User: The target is a pyruvate/ketoisovalerate oxidoreductase catalytic domain-containing protein from the Asgard group.

Target sequence: MNSGKKEKTQTSIRFSGVGGMGVILSSIILGKAAIYDNKNAVQTQSYGAEQRGSKVKSDILISDLDDPSYPVFDKVDILVAFSQEAYDYYVTSTKKKSLLLINSDLIEKTSIKRNRFNISATSIAEELLSKKITNVVMLGALIKLSKIVSRESILKAIVESVPKSYVDVNVKAFERGYDFFQDN

Starting antibody Fv, numbered sequentially along each chain: VH: QVQLVQSGAEVKKPGASVKVSCKASGYTFTDAFIHWVRQAPGQGLEWMGYIYPDVGKTKYHQNFKDRVTMTRDTSISTAYMELSRLRSDDTAVYYCARLDIDDGWFGYLVYWGQGTTVTVSS VL: DIVMSQSPSSLSASVGDRVTITCKSSQSLSLPVLKKSALAWYQQKPGKSPKLLIYWADKRESGVPDRFSGSGSGTDFTLTISSLQPEDFATYYCQQFYDDFTFGQGTKLEIK

Predicted complex (target, then binder):
């Protein structure tokens, strides 16, 4: 959502979970979609730090600005949390108006109710193939709620990010997440 | 430590069936795809298909789809491959293999069973 | 199926030699967003299971000596052994994982 400036905004997004949940891939896909929409995307050095069995995060700033401000990722505009541990750890690094998108299959205890959206993303992913596509379900919901990039551009980025034999199921996963929430 | 331990060698006649087992340990069995790959004597590797043990979803290579059945028993962390209507050219070593747990749907196979020799002769 | 063609079918080399094995796919293995190619290399010694050497065309698996390297993108890929050791006697396979899974026919490396 654009702030009080009508034409250009910057939005910081944190994807967070544990290793193996597609946290970093989600950030990469979103960044490519932003480029397809003629926006700037900047990822931090905390991006790509993945540890076995430990907390993982990937941060991205998406900007309409020709000369985007220096990114500072201590508090983010959007938190996409894949697991309870990640939610508990990163929820304090959000602003009062931040959008919170959580995987309700793995996050039961939440302290903040304002601007929080719950999606049973793991259950949806397992109906389609496996929990390994939970990240794409979450991306679908993110794009619906935030409209940070176009549906066309994120779908293109998804198709270009997975082996051909998994394209159809990932498109379905995105669409299930996208259609989970109503327009308003 | 991840291990995949397969059942022992089998000798079969043409027209019979064989069921090879693959017992997994050292990880959560339902977290990763199990692939089956065979190798005829003196020949290369041939992918047969996979099973995702959590929900039992399978995909079979076209060459095997009408003769192969892949199953699992999650209570004992064991995957199975059954090949029916055996022919002499089904003589091969049959391997089970697991992907890396990270991004678990990509098909590079990190952990391999020891192989099961199946001999089909009249 | 994507066809994987290896070259040569066999070769002999001396300890210390630099060895290059090539693999060509019938269609591109590129994932443009990841800037990676869906290709792996395996080593197999007689009577043993295959062992993963290289994944994503150029990433070395844990425990694989640094004399092994992979390169290439799109349809053309190379496995290089920079200084051949006696234990490198084996058959080497490339494998695509872009559209289902297929293996190259193998390259038998003999050390003299």
């Amino acid at each position: 959502m654009n702030s009080g400036k009508k034409e250009k905004t910057q939005t910081s997004i944190r994807f967070s979970g544990v290793g193996g949940m597609g946290v970093i891939l989600s950030s990469i896909i979103l960044g490519k979609a932003a480029i397809y929409d003629n926006k700037n995307a900047v990822q931090t050095q905390s991006y790509g730090a993945e540890q076995r069995g430990s907390k993982v995060k990937s941060d991205i700033l998406i900007s309409d600005l020709d000369d985007p401000s220096y990114p500072v990722f201590d508090k983010v505009d959007i938190l996409v949390a894949f697991s309870q541990e990640a939610y508990d750890y990163y929820v304090t690094s959000t602003k009062k108006k931040s959008l919170l998108l959580i995987n309700s299959d793995l996050i039961e205890k939440t302290s903040i109710k304002r601007n929080r959206f719950n999606i049973s993303a793991t259950s949806i992913a397992e109906e389609l193939l496996s929990k390994k596509i939970t990240n794409v379900v979450m991306l679908g919901a993110l794009i619906k709620l935030s409209k940070i990039v176009s549906r066309e551009s994120i779908l293109k980025a998804i198709v270009e990010s997975v082996p051909k034999s998994y394209v159809d199921v990932n498109v379905k996963a995105f669409e299930r997440g996208y259609d989970f929430f109503q327009d308003n | 430590q991840v291990q995949l331990v397969q059942s022992g060698a089998e000798v079969k006649k043409p027209g019979a069936s064989v069921k090879v087992s693959c017992k997994a340990s050292g990880y959560t069995f339902t977290d990763a795809f199990i692939h089956w790959v065979r190798q005829a004597p003196g020949q290369g590797l041939e992918w047969m298909g996979y099973i995702y043990p959590d929900v039992g979803k399978t995909k079979y290579h076209q060459n095997f789809k009408d003769r192969v059945t892949m199953t699992r028993d999650t209570s004992i962390s064991t995957a199975y491959m059954e090949l029916s209507r055996l022919r002499s050219d089904d003589t091969a070593v049959y391997y089970c293999a697991r992907l890396d747990i990270d991004d678990g749907w990509f098909g590079y196979l990190v952990y391999w069973g020891q192989g099961t020799t199946v001999t089909v002769s009249s | 199926d994507i066809v994987m063609s290896q070259s040569p079918s066999s070769l002999s080399a001396s300890v210390g030699d630099r060895v290059t094995i090539t693999c060509k796919s019938s269609q591109s293995l590129s994932l443009p967003v990841l800037k990676k190619s869906a290709l792996a290399w395996y080593q197999q010694k007689p009577g043993k299971s295959p062992k993963l050497l290289i994944y994503w065309a150029d990433k070395r698996e844990s425990g694989v000596p640094d004399r092994f390297s992979g390169s290439g993108s799109g349809t053309d890929f190379t496995l290089t052994i920079s200084s051949l050791q006696p234990e490198d006697f084996a058959t080497y396979y490339c494998q695509q994982f872009y559209d289902d899974f297929t293996f190259g026919q193998g390259t038998k490396l003999e050390i003299k």

Expert: Every structure and binding outcome here is a computational estimate, and none has been measured.

User: The first mutant is light L31E in CDR-L1, where the leucine rests against target V162. How does it fare?

Expert: It scores far below the starting design, which remains the incumbent. No reliable pose emerges, so its contacts are unknown. A charged carboxylate is probably a poor substitute for leucine beside a nonpolar valine.

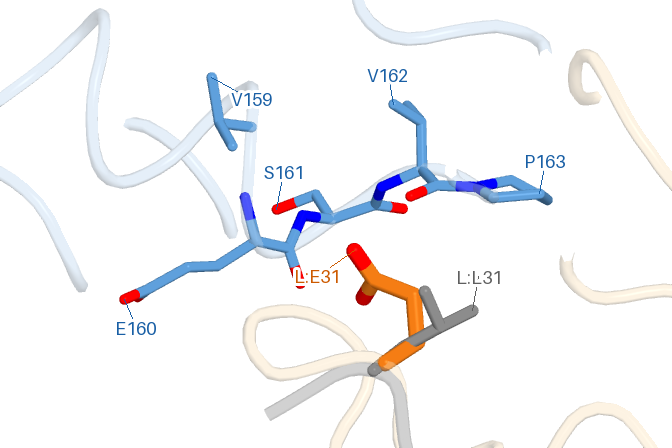
Light L31E is overlaid on the earlier pose near target V162 and P163, with the old side chain gray, the new one orange and target residues blue. In every panel, a dashed line is a polar contact in that particular model; a bond that most other predictions lack is treated as absent in the text.

User: What about light K35G? This CDR-L1 lysine has no consistent contact with the target.

Expert: The swap is predicted to be beneficial, and the mutant becomes the incumbent. Glycine makes no consistent contact either, so the contacts do not explain the gain.

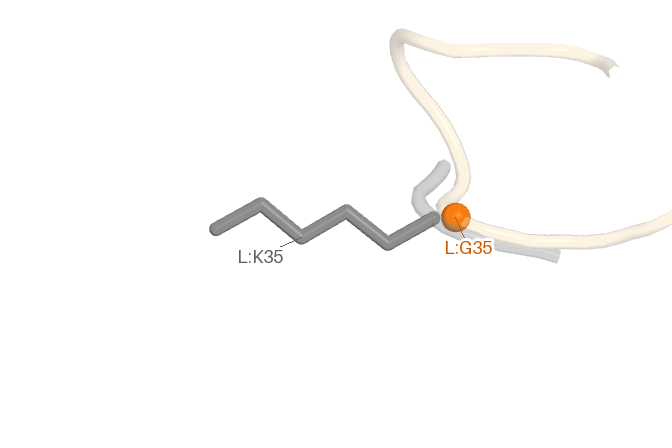
Light K35G is shown with no target residue close enough to draw.

User: Next is heavy W105Y + light F101Y. The CDR-H3 tryptophan lies against target K132, V162 and Y166, with a backbone hydrogen bond to Y166. The CDR-L3 phenylalanine has no regular target partner.

Expert: This mutant outperforms the incumbent in silico, and both swaps carry forward. Heavy Y105 touches target L129, K132, I133 and Y166, keeps the backbone bond and adds a hydrogen bond to target N170. Light Y101 has no regular partner here. A ring with a polar tip plausibly suits the mixed surface around heavy 105, but the pair alone cannot tell us which swap helps.

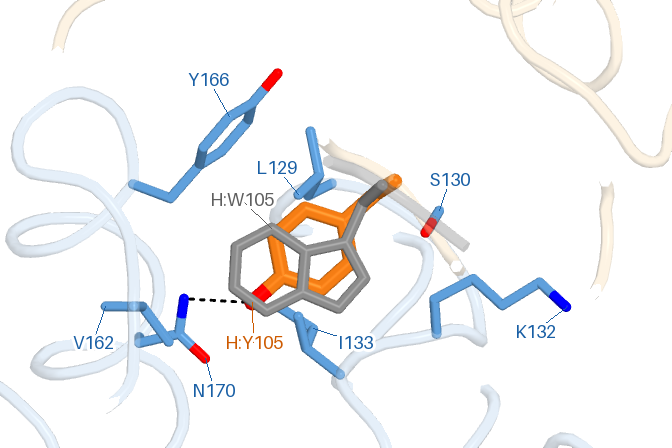
Heavy W105Y is shown among target L129, K132, I133, Y166 and N170.

User: And light V33F? The CDR-L1 valine nestles against target K32, A157, E160 and S161, and shares a main-chain hydrogen bond with E160.

Expert: It is predicted to bind far worse. Phenylalanine reaches target I28 and I29, but loses target A157 and the main-chain bond, while light P32 comes away from target E160. The bulky ring probably pushes the loop out of its close fit.

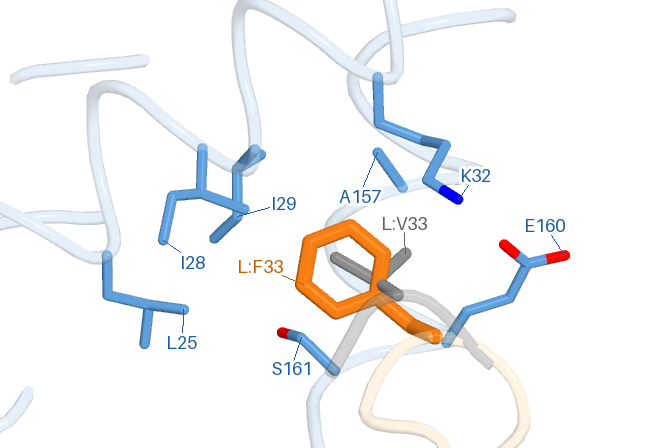
Light V33F is shown with target I28, I29, K32, A157, E160 and S161.

User: Consider heavy F106S + light D100G. The CDR-H3 phenylalanine leans on target P163 and Y166, and the CDR-L3 aspartate has a backbone hydrogen bond to target S165.

Expert: The pair is predicted to be severely damaging, and its placement on the target is uncertain. Losing the aromatic surface could be responsible, as could loosening CDR-L3 with glycine. Neither swap can be blamed individually.

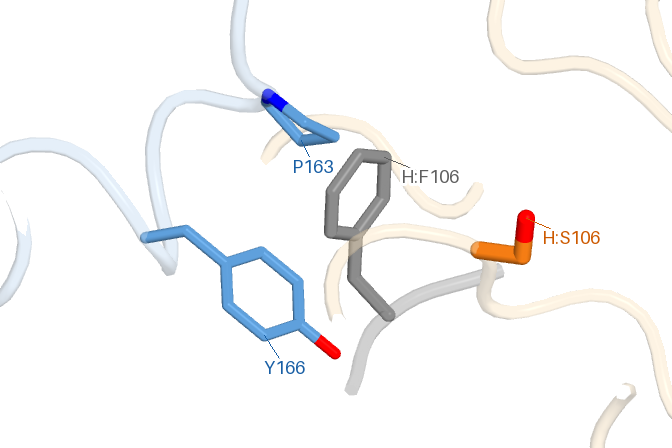
Heavy F106S is shown beside target P163 and Y166.

User: How about light V33Q + light D99Q? The valine has its contacts with target K32, A157, E160 and S161, while the CDR-L3 aspartate lies along target K164.

Expert: This mutant falls far below the incumbent in silico, with no dependable pose. A longer, polar glutamine may fit badly in the valine's compact site, although the second swap could also contribute.

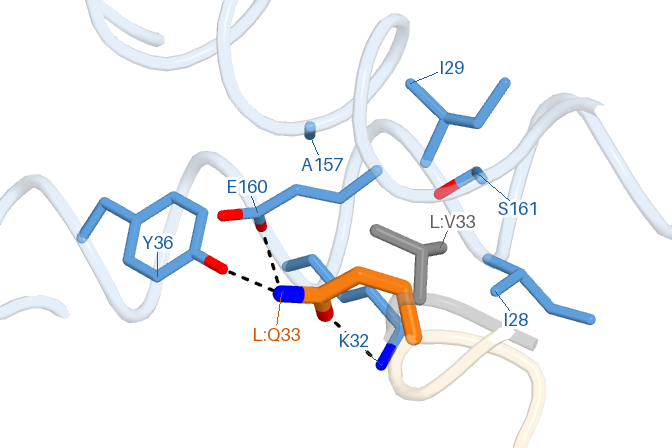
Light V33Q is shown near target K32, Y36, A157, E160 and S161.

User: What does heavy Y105W do? The tyrosine touches target L129, K132, I133 and Y166, with hydrogen bonds to Y166 and N170.

Expert: It underperforms in silico. Tryptophan picks up target V162 but gives up target L129 and both hydrogen bonds. Since light Y101 stays in place, this isolates a benefit of tyrosine at heavy 105, likely from its slimmer ring and hydroxyl.

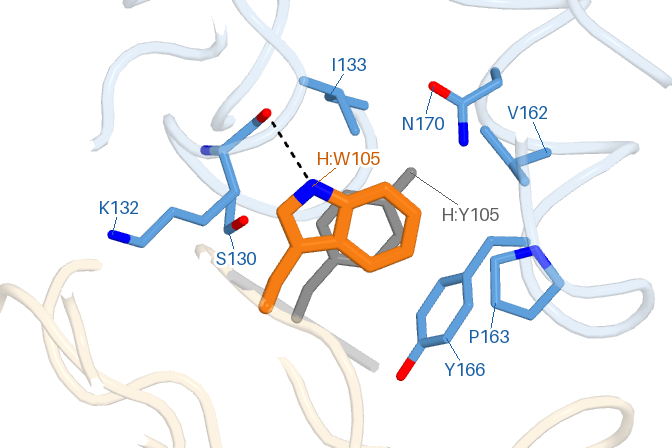
Heavy Y105W is shown with target K132, I133, V162, Y166 and N170.

User: Next door in CDR-H3 is heavy G104S. The glycine only grazes target K132.

Expert: The swap is predicted to be neutral, so the incumbent keeps glycine. Serine also just brushes target K132, suggesting room for a small side chain but little for it to gain.

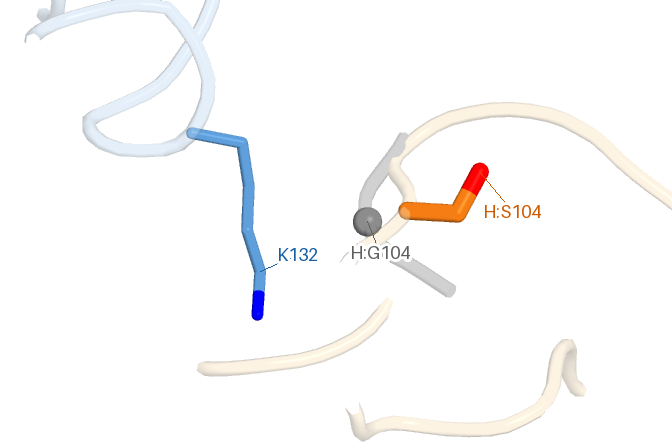
Heavy G104S is shown beside target K132.

User: What about light L31N? In the incumbent, the leucine covers target V162 and P163.

Expert: Predicted binding is much worse, and there is no trustworthy pose to inspect. Asparagine is uncharged, so glutamate's charge is unlikely to be the whole problem at this position. Both swaps remove hydrophobic surface, the more probable common cause.

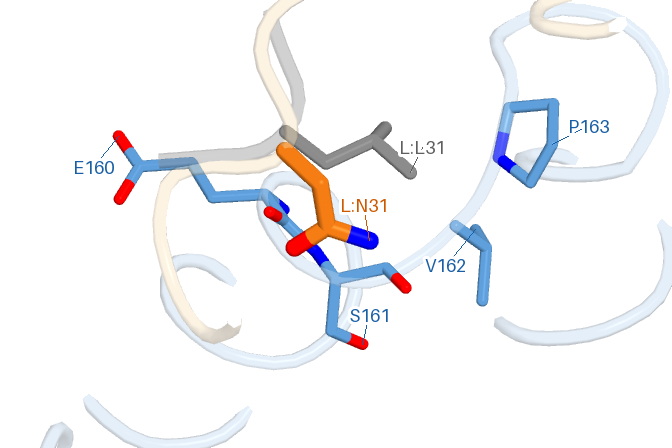
Light L31N is overlaid on the earlier pose beside target E160, S161, V162 and P163.

User: And heavy Y105A? It replaces the tyrosine that sits among target L129, K132, I133 and Y166 and bonds to N170.

Expert: It scores below the incumbent. Alanine holds no lasting target contact. A salt bridge appears between light D99 and target K164, but apparently cannot make up for the missing ring and hydrogen bonds.

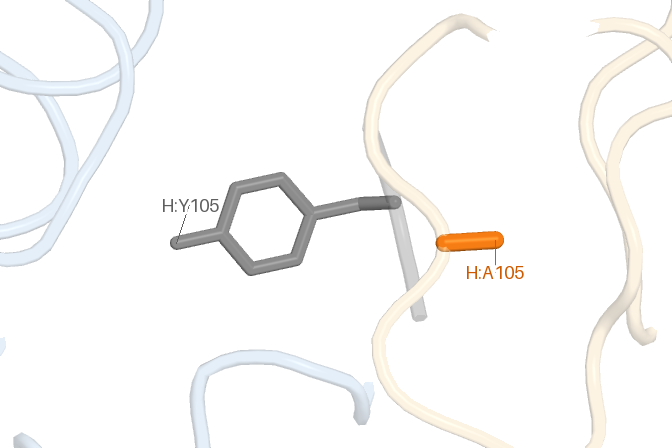
Heavy Y105A is shown with the old binder overlaid on the new pose and no target residue close enough to draw.

User: Now take heavy Y52P in CDR-H2, where the tyrosine presses against target S130.

Expert: This mutant is predicted to bind better and takes over as the incumbent. Proline only skims target L129 and S130, but heavy V55 now meets target E126. The smaller, more rigid residue may let the loop settle differently, making the benefit indirect.

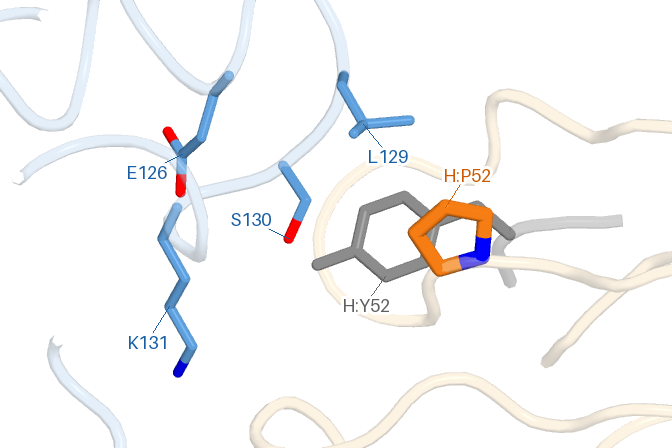
Heavy Y52P is shown with target E126, L129, S130 and K131.

User: With that proline present, how does heavy Y105W fare? The tyrosine still contacts target L129, K132, I133 and Y166 and bonds to N170.

Expert: The swap is again predicted to be deleterious. Tryptophan retains target K132, I133 and Y166 but lacks L129 and the bond to N170. The same losses in both backgrounds support the idea that those contacts give tyrosine its edge.

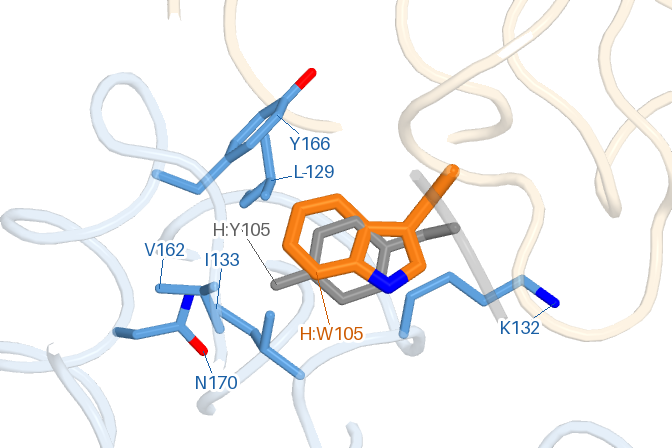
Heavy Y105W is shown among target L129, K132, I133, V162, Y166 and N170.

User: And light L31N on this incumbent, where leucine still rests on target V162 and P163?

Expert: It underperforms by a wide margin in silico. Asparagine trades those contacts for a hydrogen bond to the backbone of target S161. Light V33 loses its main-chain bond to target E160, heavy F33 leaves target L129, and heavy F106 leaves target Y166. The leucine seems to help seat both chains.

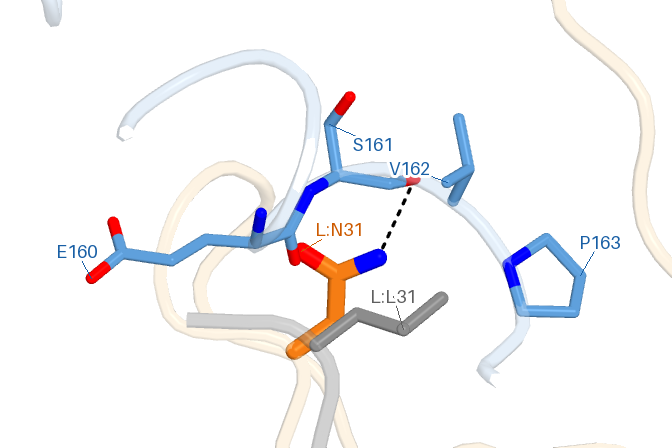
Light L31N is shown with target E160, S161, V162 and P163.

User: What about light V33F here? Valine retains target K32, A157, E160 and S161, along with the main-chain bond to E160.

Expert: It is predicted to bind worse, though the setback is milder than before. The ring again reaches target I28 and I29 at the cost of target A157, the main-chain bond and the contact between light P32 and target E160. Added hydrophobic contact apparently does not repay the disturbed loop.

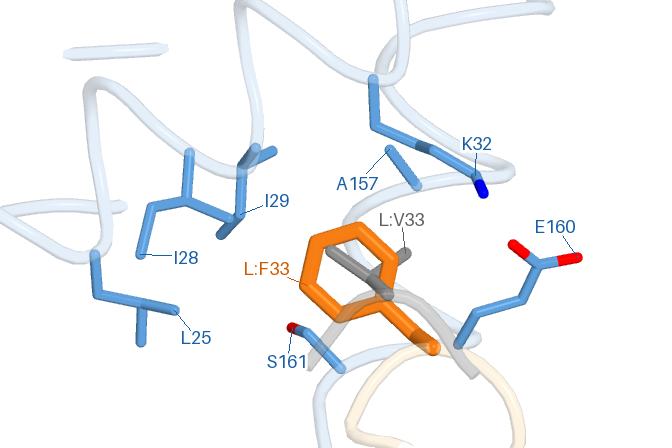
Light V33F is shown near target L25, I28, I29, K32, A157 and E160.

User: How does heavy F33Y do? This CDR-H1 phenylalanine lies against target L129 and S130.

Expert: It scores far below the incumbent. Tyrosine forms a hydrogen bond to the backbone of target L129, but the ring's packing disappears, as does the backbone bond between heavy D31 and target K132. Accommodating the hydroxyl probably shifts the ring and its loop.

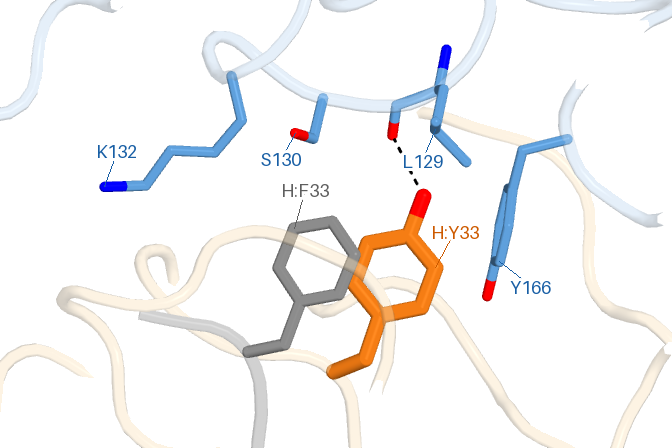
Heavy F33Y is shown with target L129, S130, K132 and Y166.

User: Which design comes out best overall?

Expert: The one carrying heavy Y52P + heavy W105Y + light K35G + light F101Y. It is predicted to bind far better than the start, with a confidently modelled interface. Light Y101 hydrogen-bonds to target Y166 in this complex, although no mutant isolates its contribution.

Final sequences: VH: QVQLVQSGAEVKKPGASVKVSCKASGYTFTDAFIHWVRQAPGQGLEWMGYIPPDVGKTKYHQNFKDRVTMTRDTSISTAYMELSRLRSDDTAVYYCARLDIDDGYFGYLVYWGQGTTVTVSS VL: DIVMSQSPSSLSASVGDRVTITCKSSQSLSLPVLGKSALAWYQQKPGKSPKLLIYWADKRESGVPDRFSGSGSGTDFTLTISSLQPEDFATYYCQQFYDDYTFGQGTKLEIK

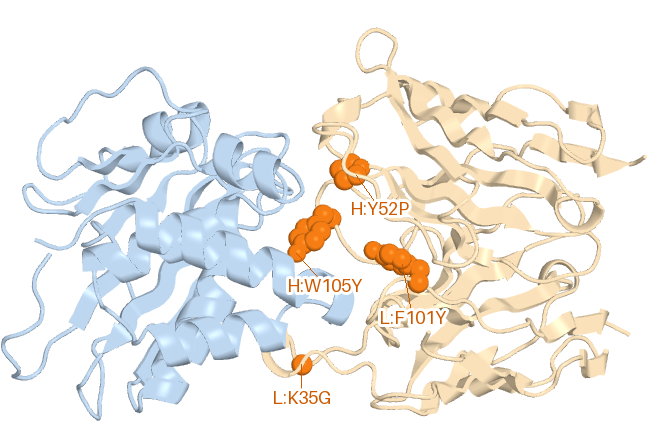
The whole final complex shows the target in pale blue and the binder in pale orange, with side chains that differ from the start as orange spheres.

User: What does this target want from a binder?

Expert: The predictions favor closely fitted nonpolar side chains supported by backbone hydrogen bonds. In CDR-L1, that means leucine at light 31 against target V162 and P163, and compact valine at light 33, whose backbone pairs with target E160. In CDR-L3, light Y98 rests on target P163 and K164 and bonds to the backbone of K164 and S165, though no swap tests it.

On the heavy chain, they favor tyrosine at 105, combining ring contacts with a bond to target N170, and phenylalanine at 33 against target L129 and S130. Heavy F106, on target P163 and Y166, looks worth keeping, but the evidence comes from a double swap. Heavy D31 supplies a modelled salt bridge to target K131. Proline at heavy 52 and glycine at light 35 are favored despite little or no direct contact, perhaps through loop shape.

The predictions argue against polar replacements at light 31, a bulky ring at light 33, tryptophan or alanine at heavy 105, and an added hydroxyl at heavy 33. In these mutants, a new hydrogen bond is not expected to help when it costs established packing.